# Side-chain edits to a minibinder against an SCP2 domain

The target was an SCP2 sterol-binding domain-containing protein from Haloarculaceae, possibly represented here by a single domain. The binder was a helical minibinder of 65 residues.

Target sequence: MAIDIVNEREAWINEWMNKVNTESDYHETGQGWGEGFNGDFVFEVEVDDEYQEAKQYTDDDIENGIAFFAEVSDGEVHDATPIDVDDIAEYDYGFNYHGTYSNWKELIKQNIGPIDGLMSGQFEIEGDMQKILQWSDGASSLANASGMVETSFPEEEA

Starting binder sequence: MVRYEEMNPAEQAQYENYRPFREAFFEAVAEGEMPEGQRRRAERILENFGEDFFRRVRERLEREQ

A model of the two together, with the target as the first chain:
């Protein structure tokens, strides 16, 4: 059953975590991640025109975008949960990977890789770029897992 | 071979997104912190992006000549 990342956030991020841990090769490509540094992520989806079309209801928690906090280390996602974008600064993350909803759709559809997205300017990151490059296979595994989630894009079905 | 001032504003912005990754890569290699397999993959990603980016800038410059 397809999951809507905007309107079914908790289900989406939980399925992503399941795909990373059970279907991806992240157990191999993520080995050592977070050793000696904070490997936890915020993933932030920013508002654009398509985001406004994707929302199916008005809710203060999703009005200014959506975000997720994920505890990630040593080849595993240990926990993943939606968070309010207004609360991001309250979370102890080592990395914040953010871009517009339209760009996130391209990543989920596997049309762009996660590092390519940073270099093109479609995404931005807060965090240690050397770590991202050292674990570039790990970044790819996490992004590939998002493509393993059967995602619904209702704004495209109109 | 493309100078920064030859880039238009959009190209300059994209270059400024790319440059820190290239610098981080070379710094990690110089410090011995990039195992061979990781180095090759990161290098390929950076080379592919760089070649495509600078090709697009050169093609624009030739069209506007």
């Amino acid at each position: 059953m397809a999951i809507d990342i905007v309107n079914e956030r908790e289900a989406w991020i939980n399925e992503w975590m399941n795909k990373v841990n059970t279907e991806s090769d992240y157990h191999e490509t993520g080995q050592g991640w977070g050793e000696g540094f904070n490997g936890d992520f915020v993933f932030e989806v920013e508002v654009d025109d398509e985001y406004q079309e994707a929302k199916q209801y008005t809710d203060d928690d999703i009005e200014n975008g959506i975000a997720f906090f994920a505890e990630v280390s040593d080849g595993e996602v240990h926990d993943a949960t939606p968070i309010d974008v207004d609360d991001i600064a309250e979370y102890d993350y080592g990395f914040n990977y953010h871009g517009t909803y339209s760009n996130w759709k391209e990543l989920i559809k596997q049309n762009i890789g996660p590092i390519d997205g940073l270099m093109s300017g479609q995404f931005e990151i807060e965090g240690d770029m050397q770590k991202i490059l050292q674990w570039s296979d790990g970044a790819s595994s996490l992004a590939n897992a998002s493509g393993m989630v059967e995602t619904s894009f209702p704004e495209e079905e109109a | 071979m493309v100078r920064y001032e030859e880039m238009n504003p959009a190209e300059q912005a994209q270059y400024e997104n790319y440059r820190p990754f290239r610098e981080a890569f070379f710094e990690a290699v110089a410090e011995g912190e990039m195992p061979e397999g990781q180095r090759r993959r990161a290098e390929r990603i950076l080379e592919n992006f760089g070649e495509d980016f600078f090709r697009r800038v050169r093609e624009r410059l030739e069209r506007e000549q």

The target site was mostly helical. One stretch ran from I115 through M119 to S120, and another from M129 through Q130, L133 and Q134 to D137, with strand residue I125 between them. The binder approached with two helices and their connecting loop.

All structures and binding changes were computed by a prediction model, and none was measured in the laboratory. Each trial edited the best design so far, called the parent, and was compared with it.

## Trial 1: E31Q

Following E31Q, the complex showed essentially unchanged predicted binding. Binder position 31, in the first helix, only grazed target Q130 as either glutamate or glutamine, suggesting that its charge mattered little. A hydrogen bond from binder E27 to Q130 disappeared without evident cost. The parent was retained.

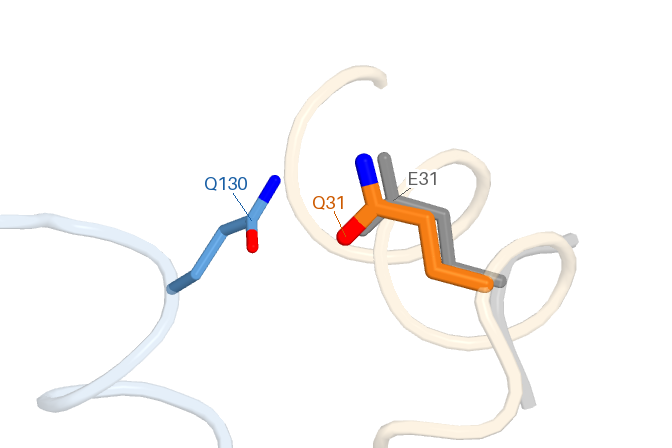
E31Q beside target Q130, with the old side chain in gray, the new one in orange and target residues in blue. Only one of the repeated predictions is pictured each time, with dashes for its possible hydrogen bonds; the text goes by what most predictions agree on, which may be fewer bonds.

## Trial 2: A28I

For A28I, the model expected binding to rise. Alanine, in the first helix, had scarcely reached target Q130, whereas isoleucine packed against Q130, L133 and Q134. The larger nonpolar side chain probably filled vacant space against the leucine and the glutamines' methylene groups. Binder F25 also gained contact with L133, although the backbone of binder E33 lost its hydrogen bond to Q134. This design became the parent.

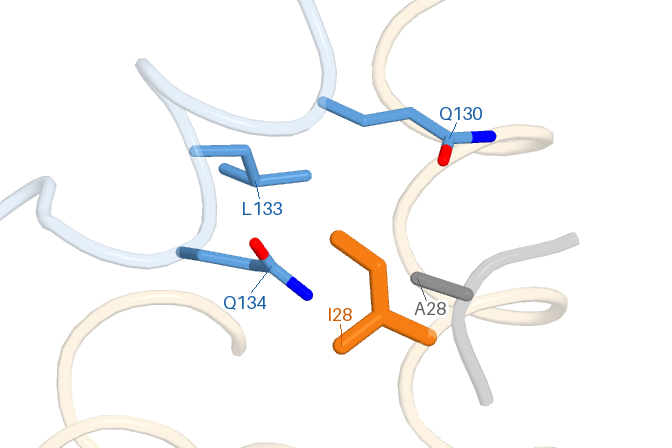
A28I with target Q130, L133 and Q134.

## Trial 3: F21W

Introducing F21W gave tighter predicted binding. Phenylalanine, in the first helix, had rested on target I115, L118, M119 and M129. Tryptophan gave up I115, kept the others and reached I125, I132 and L133, so its broader ring apparently filled this hydrophobic pocket more completely. Nearby, binder N17 moved from target M119 to S120 and G121, and binder Q14 lost its hydrogen bond and packing with S120. The edit was carried forward.

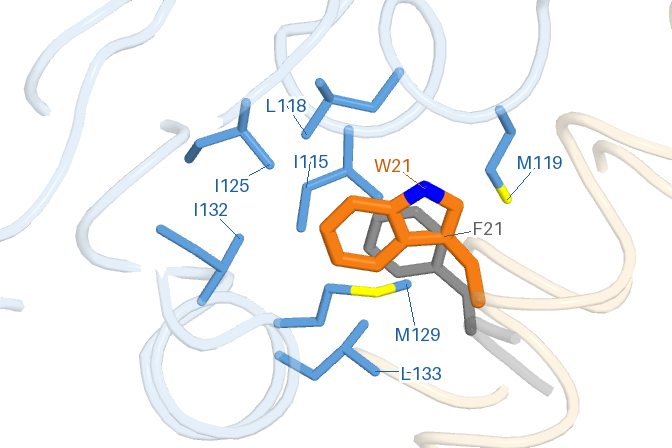
F21W among target I115, L118, M119, I125, M129, I132 and L133.

## Trial 4: W21H and F49W

Together, W21H and F49W rendered the binder far less potent in the prediction. The model could not place it reliably, so the new contacts were unknown. Histidine offered a smaller, more polar ring to the pocket that W21 had filled. In the second helix, tryptophan may have crowded the place where F49 had lain against target D116, M119 and S120. Either edit could have been responsible, and both were dropped.

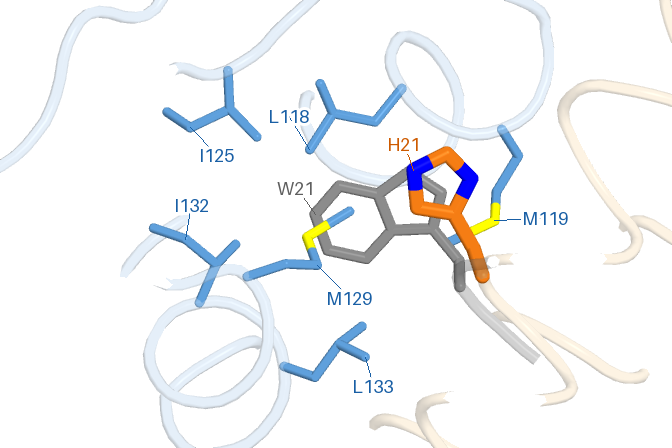
W21H with target L118, M119, I125, M129, I132 and L133.

## Trial 5: P20E

When P20E was introduced into the parent, predicted binding declined. Proline, in the first helix, had only brushed target M129, while glutamate packed against it. Binder Q14 and N17 also reverted to their earlier contacts with target S120 and M119. The added contact did not explain the decline, though a carboxylate beside the nonpolar methionine may have been unfavorable. Proline was kept.

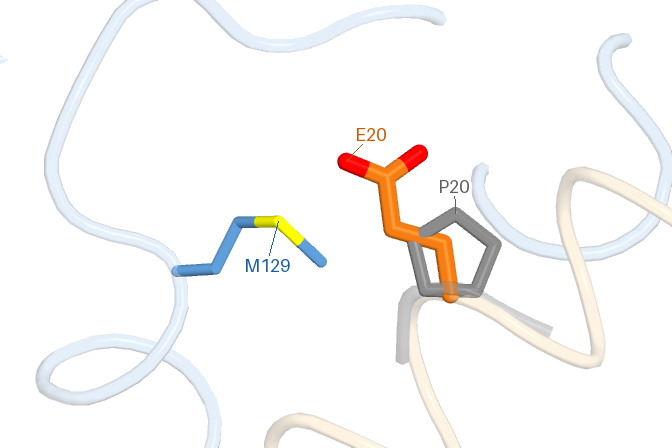
P20E beside target M129.

## Trial 6: R41N and L46Y

With R41N and L46Y in the second helix, predicted affinity fell sharply, and no dependable binding arrangement emerged. Binder R41 had packed against target D137 and formed a salt bridge with it, which the shorter, neutral asparagine could not reproduce. Binder L46 had made only slight contact with target M119, and tyrosine may have been too bulky there. The two effects could not be separated, and the parent stood.

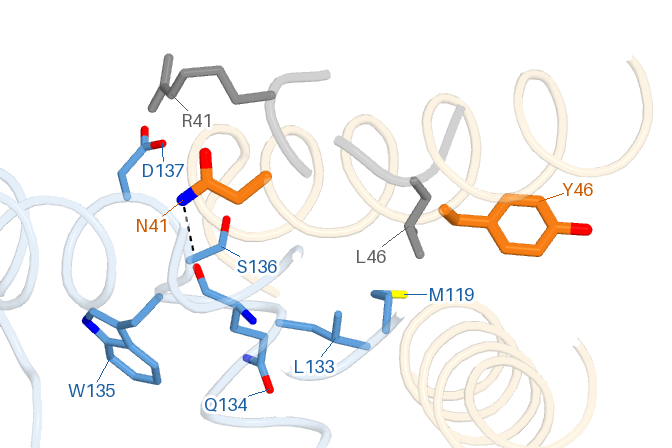
R41N and L46Y with target M119 and the stretch from L133 to D137.

## Trial 7: Q14L and M34F

Following Q14L and M34F, the complex showed improved predicted binding. In the first helix, leucine packed on target S120, which glutamine had only skimmed. In the loop, phenylalanine replaced methionine against target Q134. Binder P35 gained contact with Q134 and W135, and binder R41 with S136, while binder N17 left S120 and G121. The more rigid aromatic side chain may have helped seat the loop, but neither edit was tested alone. Both entered the parent.

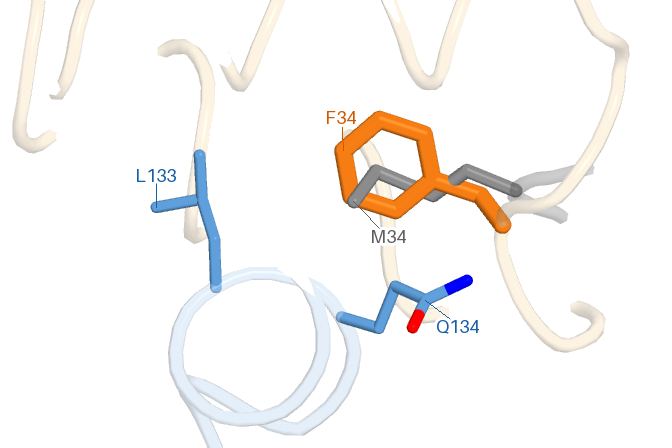
M34F with target L133 and Q134.

## Trial 8: F25S

For F25S, the model expected binding to fall steeply. Binder F25, in the first helix, had only a marginal contact with target L133 in the parent, yet the serine variant could not be positioned with confidence. So small a contact hardly accounted for the loss. The ring may instead have supported the binder's own hydrophobic core, which a small polar residue could not do. The edit was discarded.

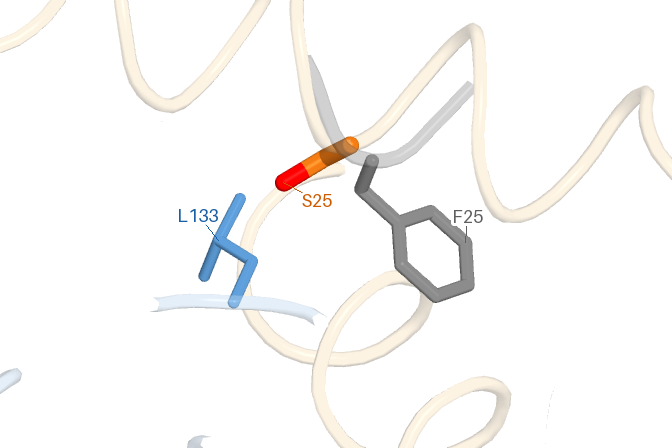
F25S near target L133.

## Trial 9: F49P

Introducing F49P led to much looser predicted binding, again without a reliable placement. Binder F49 had packed on target M119 and S120. Proline removed that aromatic surface and, lacking a backbone amide hydrogen, may also have distorted the second helix. Phenylalanine was retained.

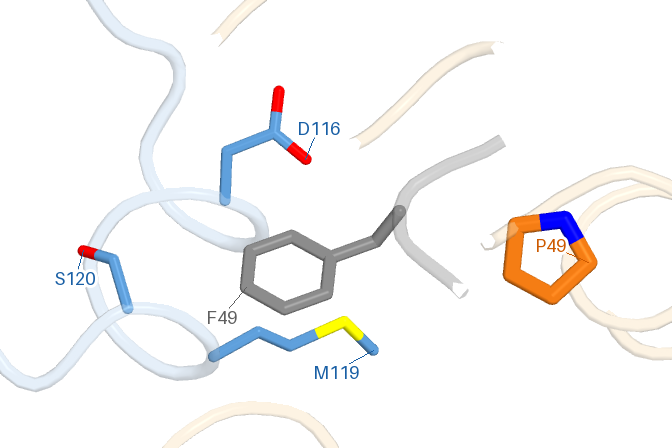
F49P with target D116, M119 and S120.

## Trial 10: E33N

E33N rendered the binder more potent in the prediction. This loop position hydrogen-bonded to target Q134 through its backbone both before and after the edit. The gains appeared in the second helix, where binder Q38 packed on target D137 and binder R41 formed a hydrogen bond to S140. Asparagine may have favored a better loop conformation, or removing a negative charge may have suited this acidic target. The design became the parent.

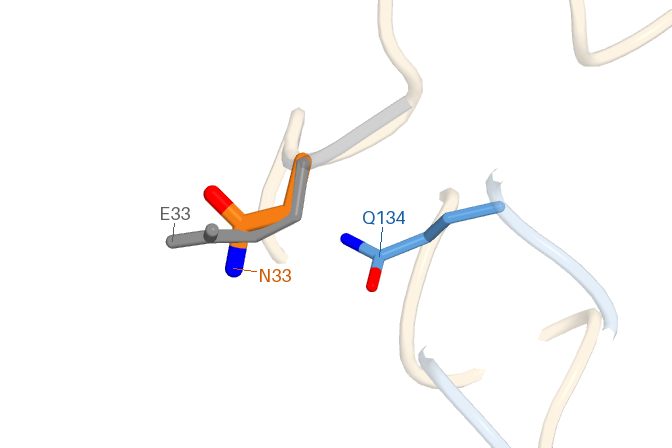
E33N beside target Q134.

## Trial 11: I28N and N33G

When I28N and N33G were introduced into the parent, predicted binding weakened. Asparagine at binder position 28 formed hydrogen bonds with target Q130 and Q134 but lost isoleucine's packing on L133. Glycine preserved the loop's backbone bond to Q134. Binder F34 gained contact with L133, and binder Q38 lost its packing on Q134. Reduced nonpolar burial, a more flexible loop or both could have outweighed the new bonds. Neither edit was kept.

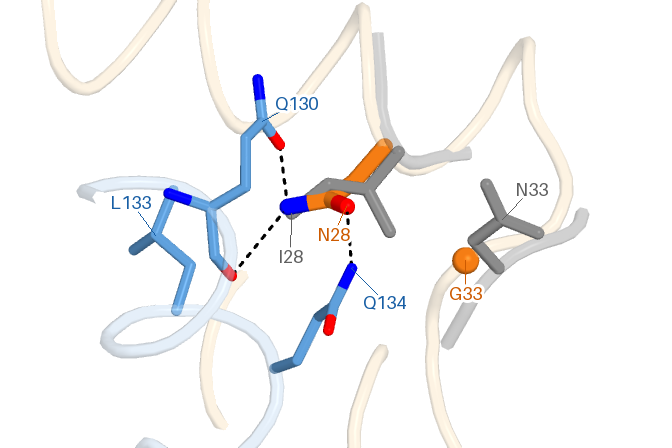
I28N and N33G with target Q130, L133 and Q134.

## Trial 12: I28Q

With I28Q alone, predicted affinity dropped markedly. Glutamine hydrogen-bonded to target Q130 and Q134, but of isoleucine's packing partners it kept only Q130. Binder A24 and F34 gained contact with target M129 and L133, respectively, while binder R41 lost its bond to S140. Hydrogen bonds, which must compete with water, appeared a poor exchange for isoleucine's fit. The parent was unchanged.

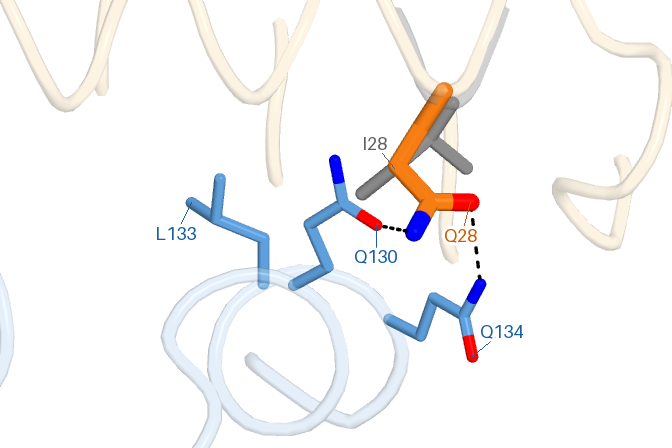
I28Q with target Q130, L133 and Q134.

## Trial 13: I28M

Following I28M, the complex showed severely impaired predicted binding. Methionine packed on target Q130, L133 and Q134, as isoleucine had, and binder F34 gained contact with L133. The contacts therefore did not explain the result. Since methionine is also nonpolar, the position probably depended on isoleucine's compact, branched shape as well as its hydrophobicity. Isoleucine stayed.

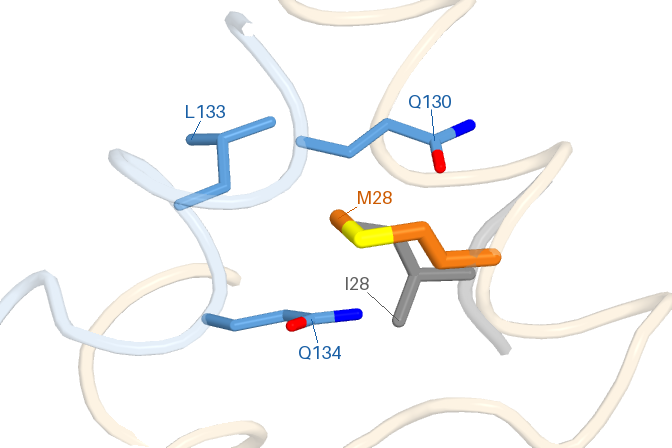
I28M against target Q130, L133 and Q134.

## Trial 14: I28L and F34T

For I28L with F34T, the model expected a large fall in binding. Leucine kept target L133 but lost Q130 and Q134, and threonine made no consistent target contact where phenylalanine had packed on Q134. The binder shifted, losing the contacts of its N33 and P35 with Q134 and a hydrogen bond from its Q38 to the backbone of target D137. Leucine's different branching, the missing ring or both may have unseated the loop. The pair was rejected.

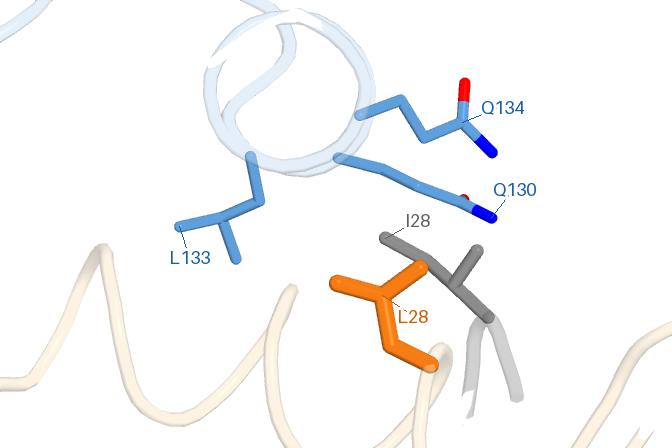
I28L with target Q130, L133 and Q134.

## Trial 15: L14Q and P20G

Introducing L14Q and P20G left predicted binding about steady. The restored glutamine packed on target S120, as leucine had, and added a hydrogen bond to its backbone. Glycine, like proline, made only glancing contact with target M129. Binder N17 and A24 gained packing on M119 and M129, respectively. Unless opposing effects canceled, neither L14 nor P20 was essential. The parent was kept.

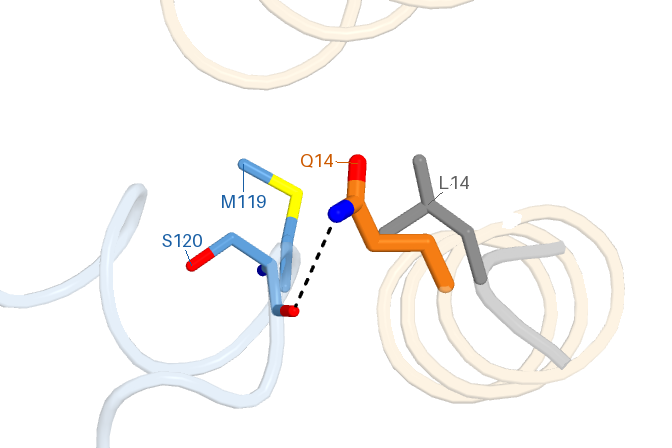
L14Q with target M119 and S120.

## Trial 16: L14E and I45L

L14E and I45L together made the binder more potent in the prediction. Glutamate only skirted target M119 and S120, where leucine had packed on S120. In the second helix, L45 traded isoleucine's packing on target I115 for light contact with I115, D116, M119 and S136. Binder Y18 gained a backbone-to-backbone hydrogen bond with M119, while binder Q38 lost its bond to the backbone of D137. The edits may have let the helices settle more favorably, but their own contacts did not explain the gain, and neither could be credited alone. Both were carried forward.

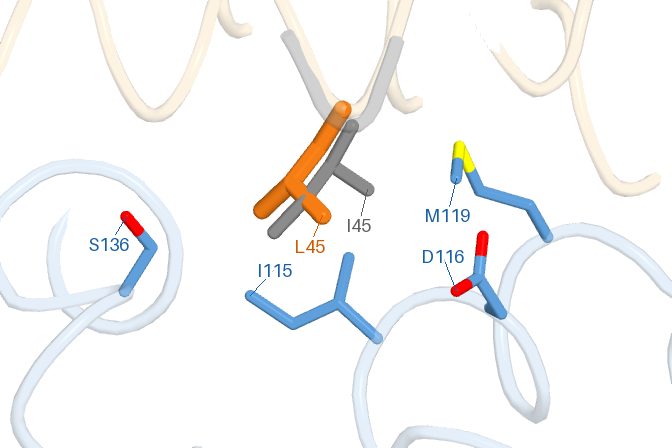
I45L with target I115, D116, M119 and S136.

## The final design

The best design overall came from trial 16 and differed from the start by Q14E, F21W, A28I, E33N, M34F and I45L. It was predicted to bind far better than the starting binder, through a confidently modelled interface.

Final binder sequence: MVRYEEMNPAEQAEYENYRPWREAFFEIVAEGNFPEGQRRRAERLLENFGEDFFRRVRERLEREQ

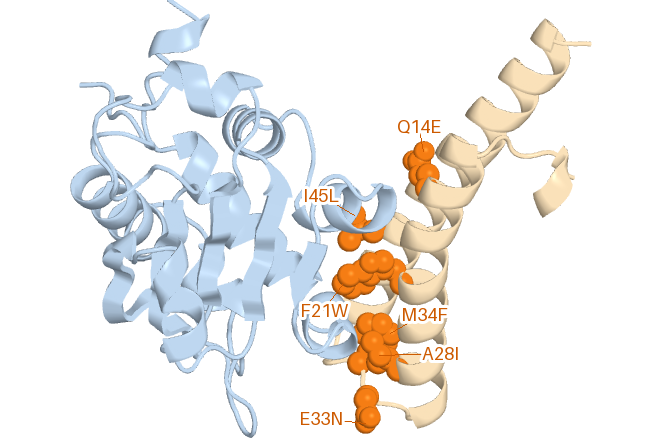
The final complex, with the target in pale blue, the binder in pale orange and side chains that differ from the start as orange spheres.

## What the predictions favored

The predictions favored a large aromatic anchor, tryptophan at binder position 21, in the pocket lined by target L118, M119, I125, M129, I132 and L133. They also favored isoleucine at binder position 28 against target Q130, L133 and Q134. Alanine, glutamine and methionine there were all predicted to bind less well, as were paired edits containing asparagine or leucine.

Around these anchors, the preferred design covered target M119 with binder Y18, L46 and F49, and met target Q134 with a loop of N33, F34 and P35. Binder R41 supplied a positive charge opposite target D137, although its contribution was never isolated. Binder E27 and Q38 added hydrogen bonds to target Q130 and D137, while peripheral positions 14 and 31 appeared tolerant.

The predictions argued against glutamate at binder position 20, proline at 49 and serine in place of F25, despite that ring's slight target contact. Above all, they disfavored giving up well-fitted nonpolar side chains, even in return for additional hydrogen bonds.